Designing a minibinder for a Hymenobacter CBM-cenC protein

The target is a CBM-cenC domain-containing protein from Hymenobacter. Its site is a set of strands and neighbouring loops, offering aromatic side chains and exposed backbone to a 63-residue minibinder with two helices. All structures and binding outcomes here come from computation, and none from measurement.

Target sequence: MNKLALSLLLLPGLAACSAGPGEGQWVGDYVTRSDFESVVGWGGDAASLTKERAHSGMYAVKVDAGREYGQTYDVAVGQAAVHPLKGLELNAWALLMGPQSTGSVVLQIVDTSNSGFRVVHTEQLNLADQIKDYKEWKPVSQRFTLPPDLKPEYRLRIYLWRNTASEPVYLDDLSVKALE

Starting binder: SDAAEAYKKFLDEMNPILEKMYEEFEAAGGLEDESGEAEDELFKAMMTVFHTGYLAFKKEQAQ

Backbone model:
């Protein structure tokens, strides 16, 4: 499904220049890492990148009352890992401005073949579940078990979502590792 | 399990809605917007529809 103007699918995931691992076991390799200073592999709402606050460098992704979704990472499942993708470990730094910064990092598996757009699986990391100190950058971490039999042409999508937040949420220095 | 089956049923109910939204956008020539803004708005609309349904599904499962 080639959508030339589709910002959610504009990216070839070049970050994995470690192409050589195809001949051996793939252990602990990153699916993606982003300090949001370079958005290779990330697309969507560029206005969600902000200089207001950052954990590292100059930029972070922000959602708030006026911006429901942040930049989205989108990659083919078969490109995310050399072996069948059974789980993911997400790590990031988040800044919650108050107790109503109830945003989430969403991880979805979607099928964009044949039928256009079909959700296969979704997971969320609810940031307020892990962060109780506000106006300070705090680490978050979560492992996700993925359903079996994911097809390599499915898309893995990751993005910051405002959810129920009425106070700002910032995300920076995100990394995702394949588990297996 | 009953929970896994309920989740699958929820997805089977939601996905035709998302597929129809995408089909109508494509048929209306939305992919010809080279700026990508129309597609960004479609994606936001589809995610909002999906997440609204998902929150309702989670409330039903908690009862």
């Amino acid at each position: 499904m080639n959508k030339l103007a589709l910002s959610l699918l504009l990216l070839p995931g070049l970050a994995a220049c470690s192409a050589g691992p195809g001949e051996g076991q793939w252990v602990g390799d990153y699916v993606t890492r982003s300090d949001f200073e370079s958005v290779v592999g990330w697309g969507g709402d560029a206005a969600s990148l902000t200089k207001e606050r950052a954990h590292s460098g100059m930029y972070a992704v922000k959602v708030d009352a006026g911006r429901e979704y942040g930049q989205t990472y989108d990659v083919a499942v078969g490109q995310a890992a050399v072996h069948p993708l059974k789980g993911l470990e997400l790590n990031a730094w988040a800044l919650l401005m108050g107790p109503q910064s109830t945003g989430s990092v969403v991880l979805q598996i979607v099928d964009t073949s044949n039928s256009g757009f079909r959700v296969v699986h979704t997971e969320q990391l609810n940031l307020a579940d892990q962060i109780k100190d506000y106006k300070e950058w705090k680490p978050v971490s979560q492992r996700f078990t993925l359903p079996p039999d994911l097809k390599p042409e499915y898309r893995l999508r990751i993005y910051l979502w405002r959810n129920t937040a009425s106070e700002p949420v910032y995300l920076d220095d995100l990394s995702v590792k394949a588990l297996e | 399990s009953d929970a896994a089956e309920a989740y699958k049923k929820f997805l089977d109910e939601m996905n035709p809605i998302l597929e129809k939204m995408y089909e109508e956008f494509e048929a209306a020539g939305g992919l010809e917007d080279e700026s990508g803004e129309a597609e960004d708005e479609l994606f936001k609309a589809m995610m909002t529809v999906f997440h609204t349904g998902y929150l309702a599904f989670k409330k039903e499962q908690a009862q």

Initially, the binder's first helix follows target residues Gly116 to Thr122, while its second reaches target Tyr69, Tyr159 and Trp161. Each design mutates the parent, meaning the best binder so far.

What happens on changing glutamate 19 and glutamate 23 to glutamine? Predicted affinity rises, and this becomes the parent. Where Glu19 only grazes the target, Gln19 hydrogen bonds to the backbone of target Ser115 and Phe117 and rests against Gly116. Binder position 23 stays marginal, so the new bonds may explain the gain, though neither mutation is tested alone.

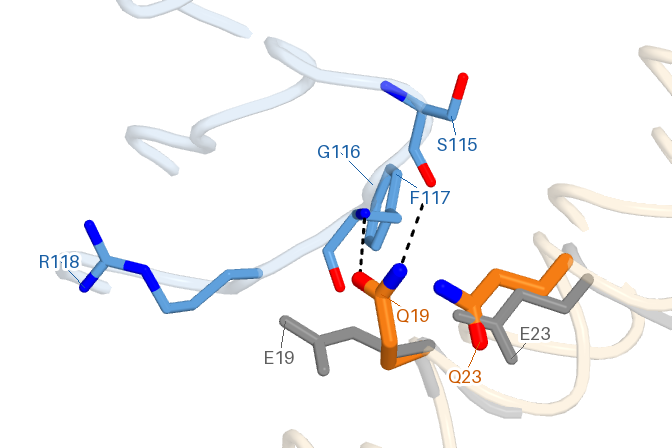
Glutamates 19 and 23 to glutamine near target Ser115 to Arg118, with old side chains gray, new ones orange and target residues blue. Dashes in these pictures mark polar contacts in a single prediction; the text counts only contacts that most of the models share.

How do tyrosine 7 to phenylalanine and histidine 51 to tyrosine fare? Predicted affinity is far lower, so the parent stays. No reliable pose emerges. Phenylalanine lacks the hydroxyl that Tyr7 offers the backbone of target Thr122, and tyrosine may be too large for His51's place among target Tyr69, Val106, Tyr159 and Trp161.

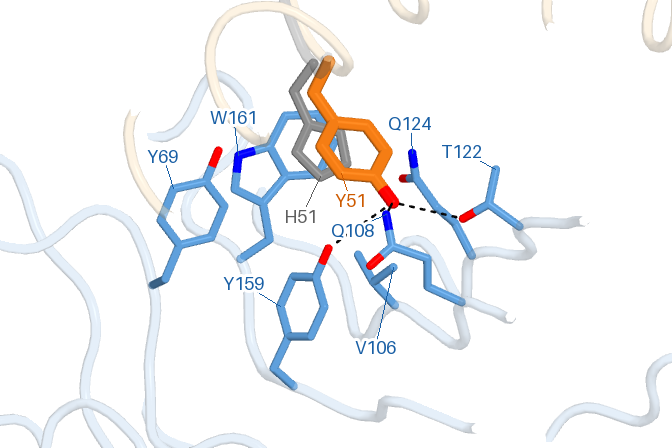
Histidine 51 to tyrosine, with target Tyr69, Val106, Tyr159 and Trp161.

What about phenylalanine 43 to tyrosine, methionine 46 to histidine and threonine 48 to asparagine? The design underperforms in silico and is dropped. His46 still meets target Phe117, but Tyr43 trades that ring for target Thr72. Asn48 keeps the bonds to target Tyr69 while losing one to Glu68, and binder Lys44 leaves Tyr69. Any of these losses could contribute.

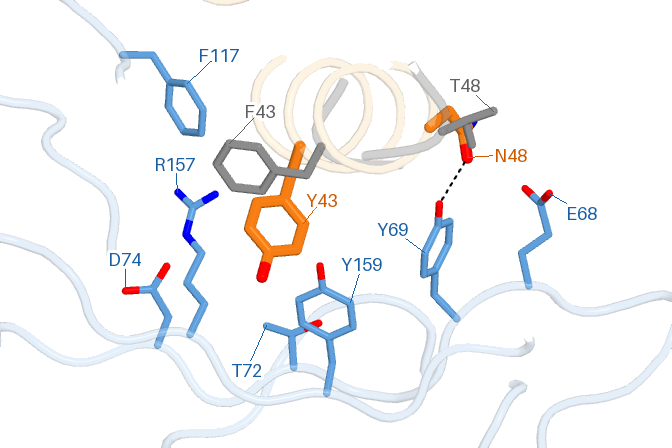
Phenylalanine 43 to tyrosine and threonine 48 to asparagine, with target Glu68, Tyr69, Thr72 and Phe117.

What follows from aspartate 40 to leucine and lysine 44 to leucine? Predicted affinity falls sharply, and neither is kept. The binder cannot be placed with confidence. Asp40 only brushes target Gly44, whereas Lys44 lies against target Tyr69 and, in the starting design, pairs with target Asp45. Leucines may suit this polar patch poorly.

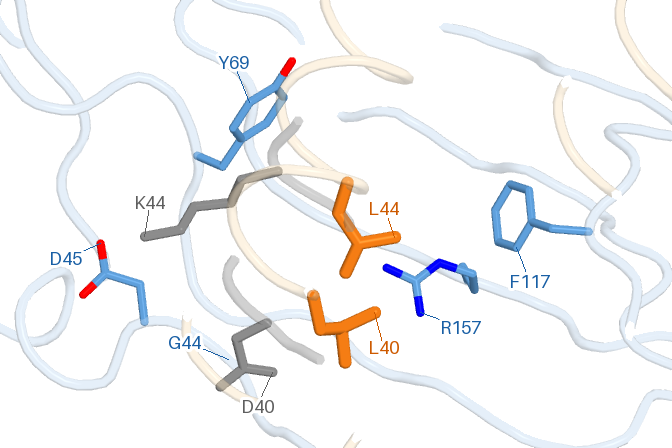
Aspartate 40 and lysine 44 to leucine, overlaid on the parent's pose, with target Gly44, Asp45 and Tyr69.

How does asparagine 15 to glutamine combine with histidine 51 to tyrosine? The pair is expected to reduce affinity greatly and is discarded. Its pose is uncertain. In the parent, Asn15 bonds to the backbone of target Val119, and His51 to target Tyr159. Both designs carrying Tyr51 do badly, which casts suspicion on it without isolating it.

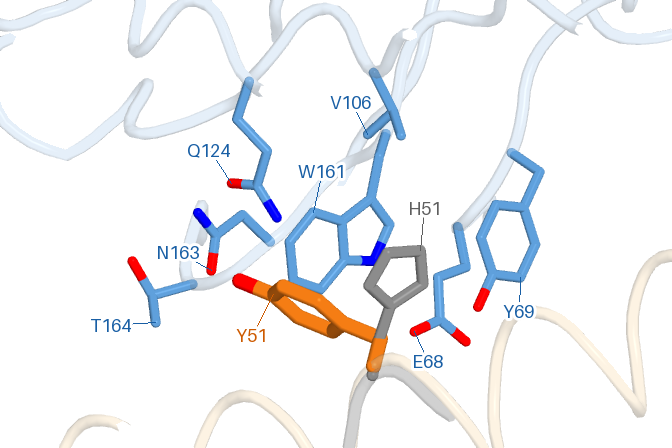
Histidine 51 to tyrosine, with target Tyr69, Val106 and Trp161.

What do leucine 18 to valine and phenylalanine 50 to methionine do? Predicted affinity is lower, leaving the parent in place. The shorter Val18 scarcely reaches target Phe117, and Met50 keeps target Val119 but loses Thr122. Binder Gln19 and Met47 also lose hydrogen bonds, suggesting a generally looser fit.

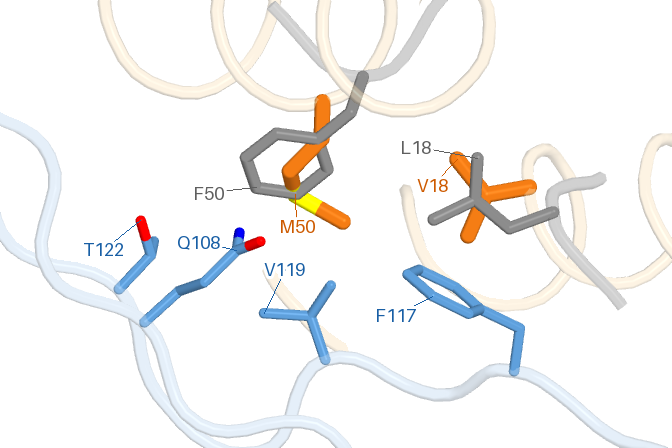
Leucine 18 to valine and phenylalanine 50 to methionine, with target Phe117, Val119 and Thr122.

And phenylalanine 43 to glutamate with lysine 44 to phenylalanine? This design underperforms in silico and is set aside. Glu43 forms a salt bridge with target Arg157 but gives up Phe117, while Phe44 maintains contact with target Tyr69. Binder Leu11 and Thr48 lose target Val119 and Glu68, respectively. The new charge pair apparently cannot compensate.

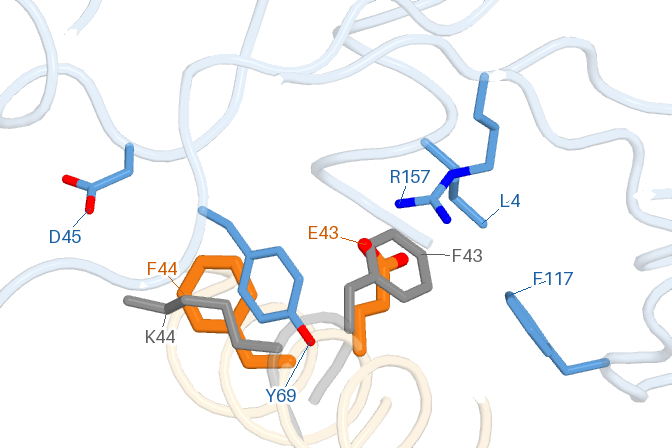
Phenylalanine 43 to glutamate and lysine 44 to phenylalanine, with target Tyr69, Phe117 and Arg157.

What comes of aspartate 40 to glutamate and histidine 51 to asparagine? Predicted affinity is far higher, and both are carried forward. Asn51 gives up histidine's contacts with target Tyr69 and Val106, keeps Tyr159 and Trp161, and adds a hydrogen bond to Gln108. Binder Tyr7 gains a bond to target His121. Glu40 remains peripheral, so a compact amide bridging two polar partners is the likelier, though unproven, explanation.

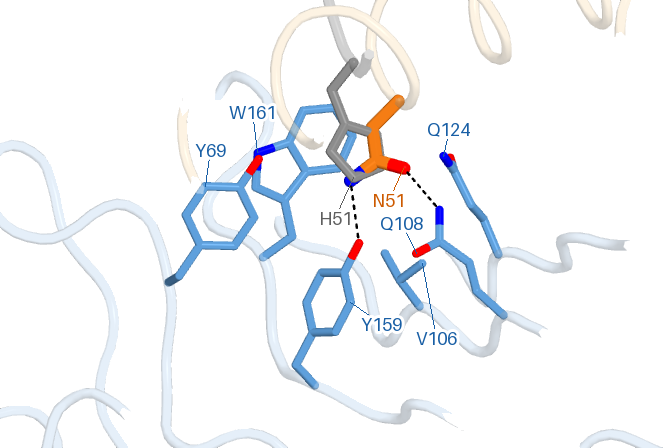
Histidine 51 to asparagine, with target Gln108, Tyr159 and Trp161.

How do tyrosine 7 to arginine and asparagine 51 to threonine compare with this parent? Predicted affinity falls steeply, and neither is retained. Arg7 gains a salt bridge to target Glu123 but loses the bond to His121. Thr51 bonds to target Tyr69 instead of Gln108 and Tyr159, and binder Thr48 loses target Glu68. Which partners are engaged seems to matter.

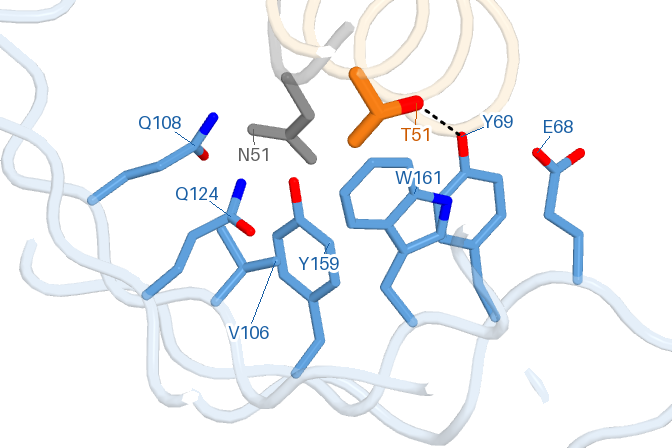
Asparagine 51 to threonine, with target Tyr69, Gln108, Tyr159 and Trp161.

What is the effect of tyrosine 22 to asparagine, glutamate 40 to arginine and tyrosine 54 to phenylalanine? They are expected to reduce affinity substantially, so the parent stands. Without a dependable pose, the cause is unclear. The mutations alter rings that lie against target Ser115, Thr122 and Gln124 in the parent, and reverse a charge near target Asp45.

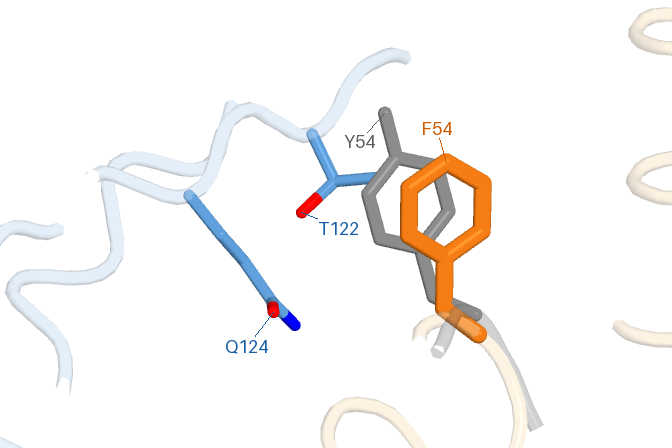
Tyrosine 54 to phenylalanine, overlaid on the parent's pose, with target Thr122 and Gln124.

What about glutamate 40 to methionine, phenylalanine 50 to glutamine and threonine 52 to isoleucine? Predicted affinity falls, and the design is dropped. Met40 stays peripheral, and Ile52 sits more closely against target Trp161. Gln50 adds hydrogen bonds to target Gln108 and Thr122, but binder Asn51 loses its own to Gln108. The neighbours may compete for that partner.

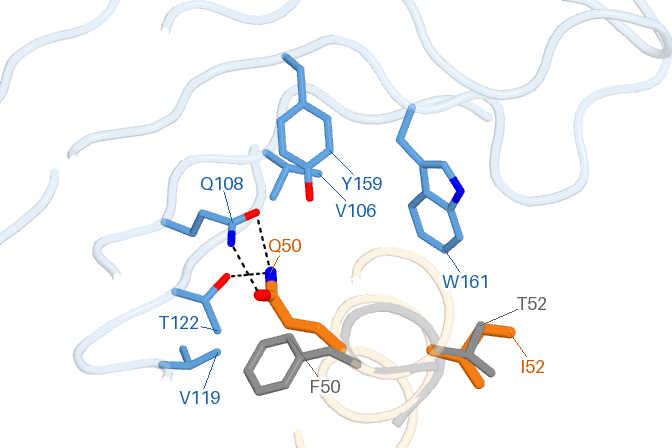
Phenylalanine 50 to glutamine and threonine 52 to isoleucine, with target Gln108, Thr122 and Trp161.

Where do serine 35 to methionine, phenylalanine 43 to alanine and methionine 47 to arginine lead? The design underperforms heavily in silico and is discarded. The binder adopts a different pose, with Arg47 at target Val27 and Gly28 and no lasting contact from Met35 or Ala43. Removing hydrophobic cover from target Tyr69, Phe117 and Tyr159 plausibly undoes the original arrangement.

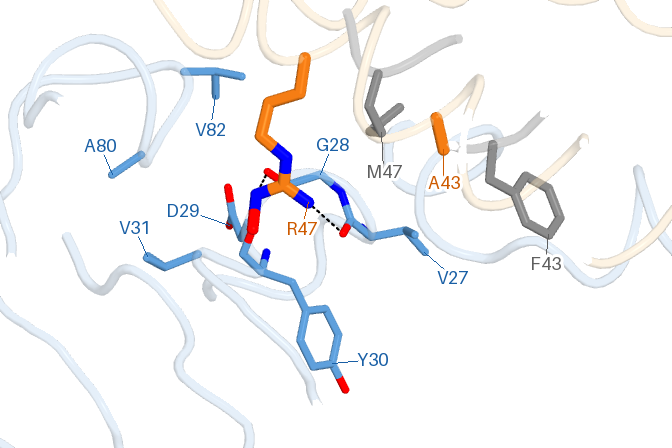
Methionine 47 to arginine and phenylalanine 43 to alanine, with the parent overlaid on the new pose near target Val27 and Gly28.

What results from glutamine 19 to glutamate, glutamate 26 to lysine and leucine 55 to asparagine? Together they are expected to enhance affinity, giving a new parent. Glu19 preserves the bond to target Phe117's backbone. Lys26 bonds to the backbone of target Ser115, which Glu26 does not, and binder Gln23 joins it. Asn55 retains leucine's contact with target Trp161 and adds a bond to Asn163. Both helices may therefore contribute.

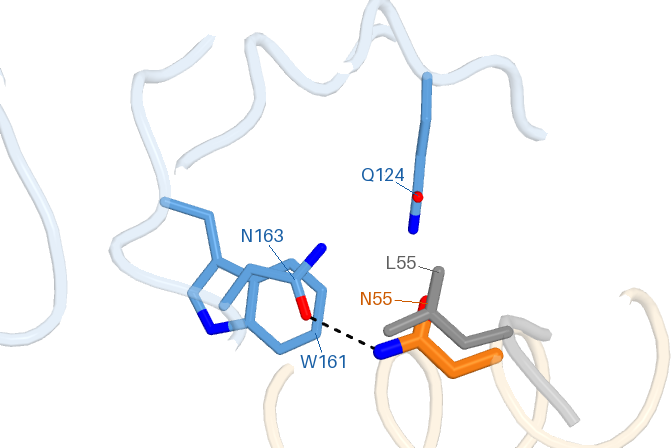
Leucine 55 to asparagine, with target Gln124, Trp161 and Asn163.

How do asparagine 15 to arginine and methionine 46 to isoleucine fare? Predicted affinity is much lower, and the parent remains. No trustworthy pose is found. Arginine may fail to replace Asn15's bond to target Val119 and be repelled by target Arg118, while branched isoleucine may fit target Phe117 less well than methionine.

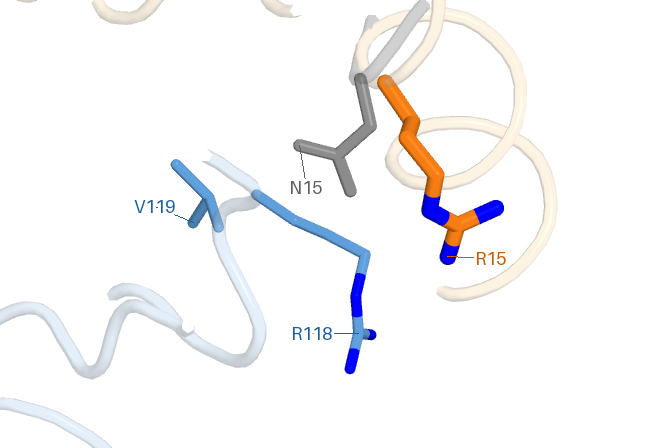
Asparagine 15 to arginine, overlaid on the parent's pose, with target Arg118 and Val119.

And asparagine 15 to glutamate, tyrosine 22 to isoleucine and asparagine 51 to glutamine? Predicted affinity falls a long way, so none is kept. The binder's placement is unresolved. Longer side chains might misalign the bonds both asparagines make, and isoleucine removes the ring resting on target Gly116 and Phe117, but these effects cannot be separated.

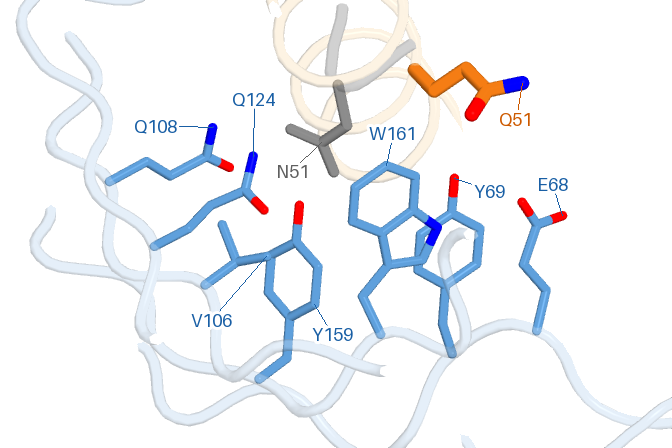
Asparagine 51 to glutamine, with target Gln108, Tyr159 and Trp161.

What do leucine 11 to valine and glutamate 19 to lysine bring? They are expected to reduce affinity and are not adopted. Val11, like leucine, only skims target Val119. Lys19 loses the bond to target Phe117, binder Tyr22 leaves that residue, and binder Gln23 and Lys26 release target Ser115. Position 19 may help hold this whole loop.

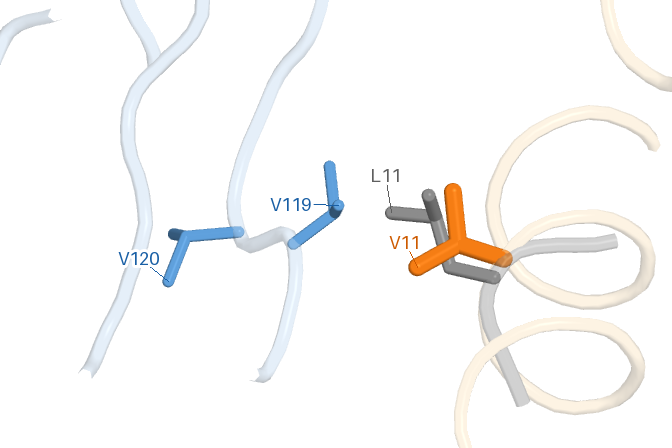
Leucine 11 to valine, with target Val119 and Val120.

The best design overall carries glutamate 23 to glutamine, glutamate 26 to lysine, aspartate 40 to glutamate, histidine 51 to asparagine and leucine 55 to asparagine, with position 19 back at glutamate. Its predicted affinity is far higher than the starting binder's, and its interface is modelled confidently.

Final binder: SDAAEAYKKFLDEMNPILEKMYQEFKAAGGLEDESGEAEEELFKAMMTVFNTGYNAFKKEQAQ

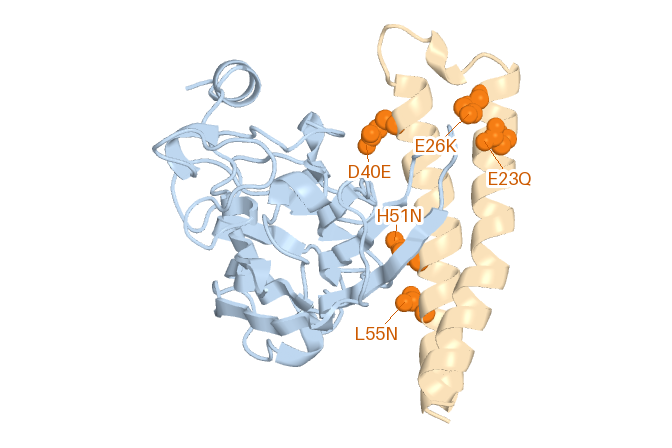
The final complex, with the target pale blue, the binder pale orange and side chains that differ from the start as orange spheres.

What does this target want from a binder? Since mutations always come in groups, preferences at single positions are inferences. On the first helix, the predictions favor side chains that hydrogen bond to target backbone: Tyr7 to target Thr122, Asn15 to target Val119, glutamate or glutamine at 19 to target Phe117, and Gln23 and Lys26 to target Ser115. They also favor hydrophobic bulk from binder Leu18, Tyr22, Phe43, Met46 and Met47 around target Phe117, and the rings of binder Phe50 and Tyr54 over target Thr122.

Along the second helix, the favored polar contacts join Lys44 to target Asp45, Thr48 to target Glu68 and Tyr69, Asn51 to target Gln108 and Tyr159, and Asn55 to target Asn163. The predictions argue against shrinking or charging the hydrophobic cluster, lengthening Asn15, placing lysine at 19, or putting tyrosine, threonine or glutamine at 51. They also disfavor trading established contacts for a new salt bridge.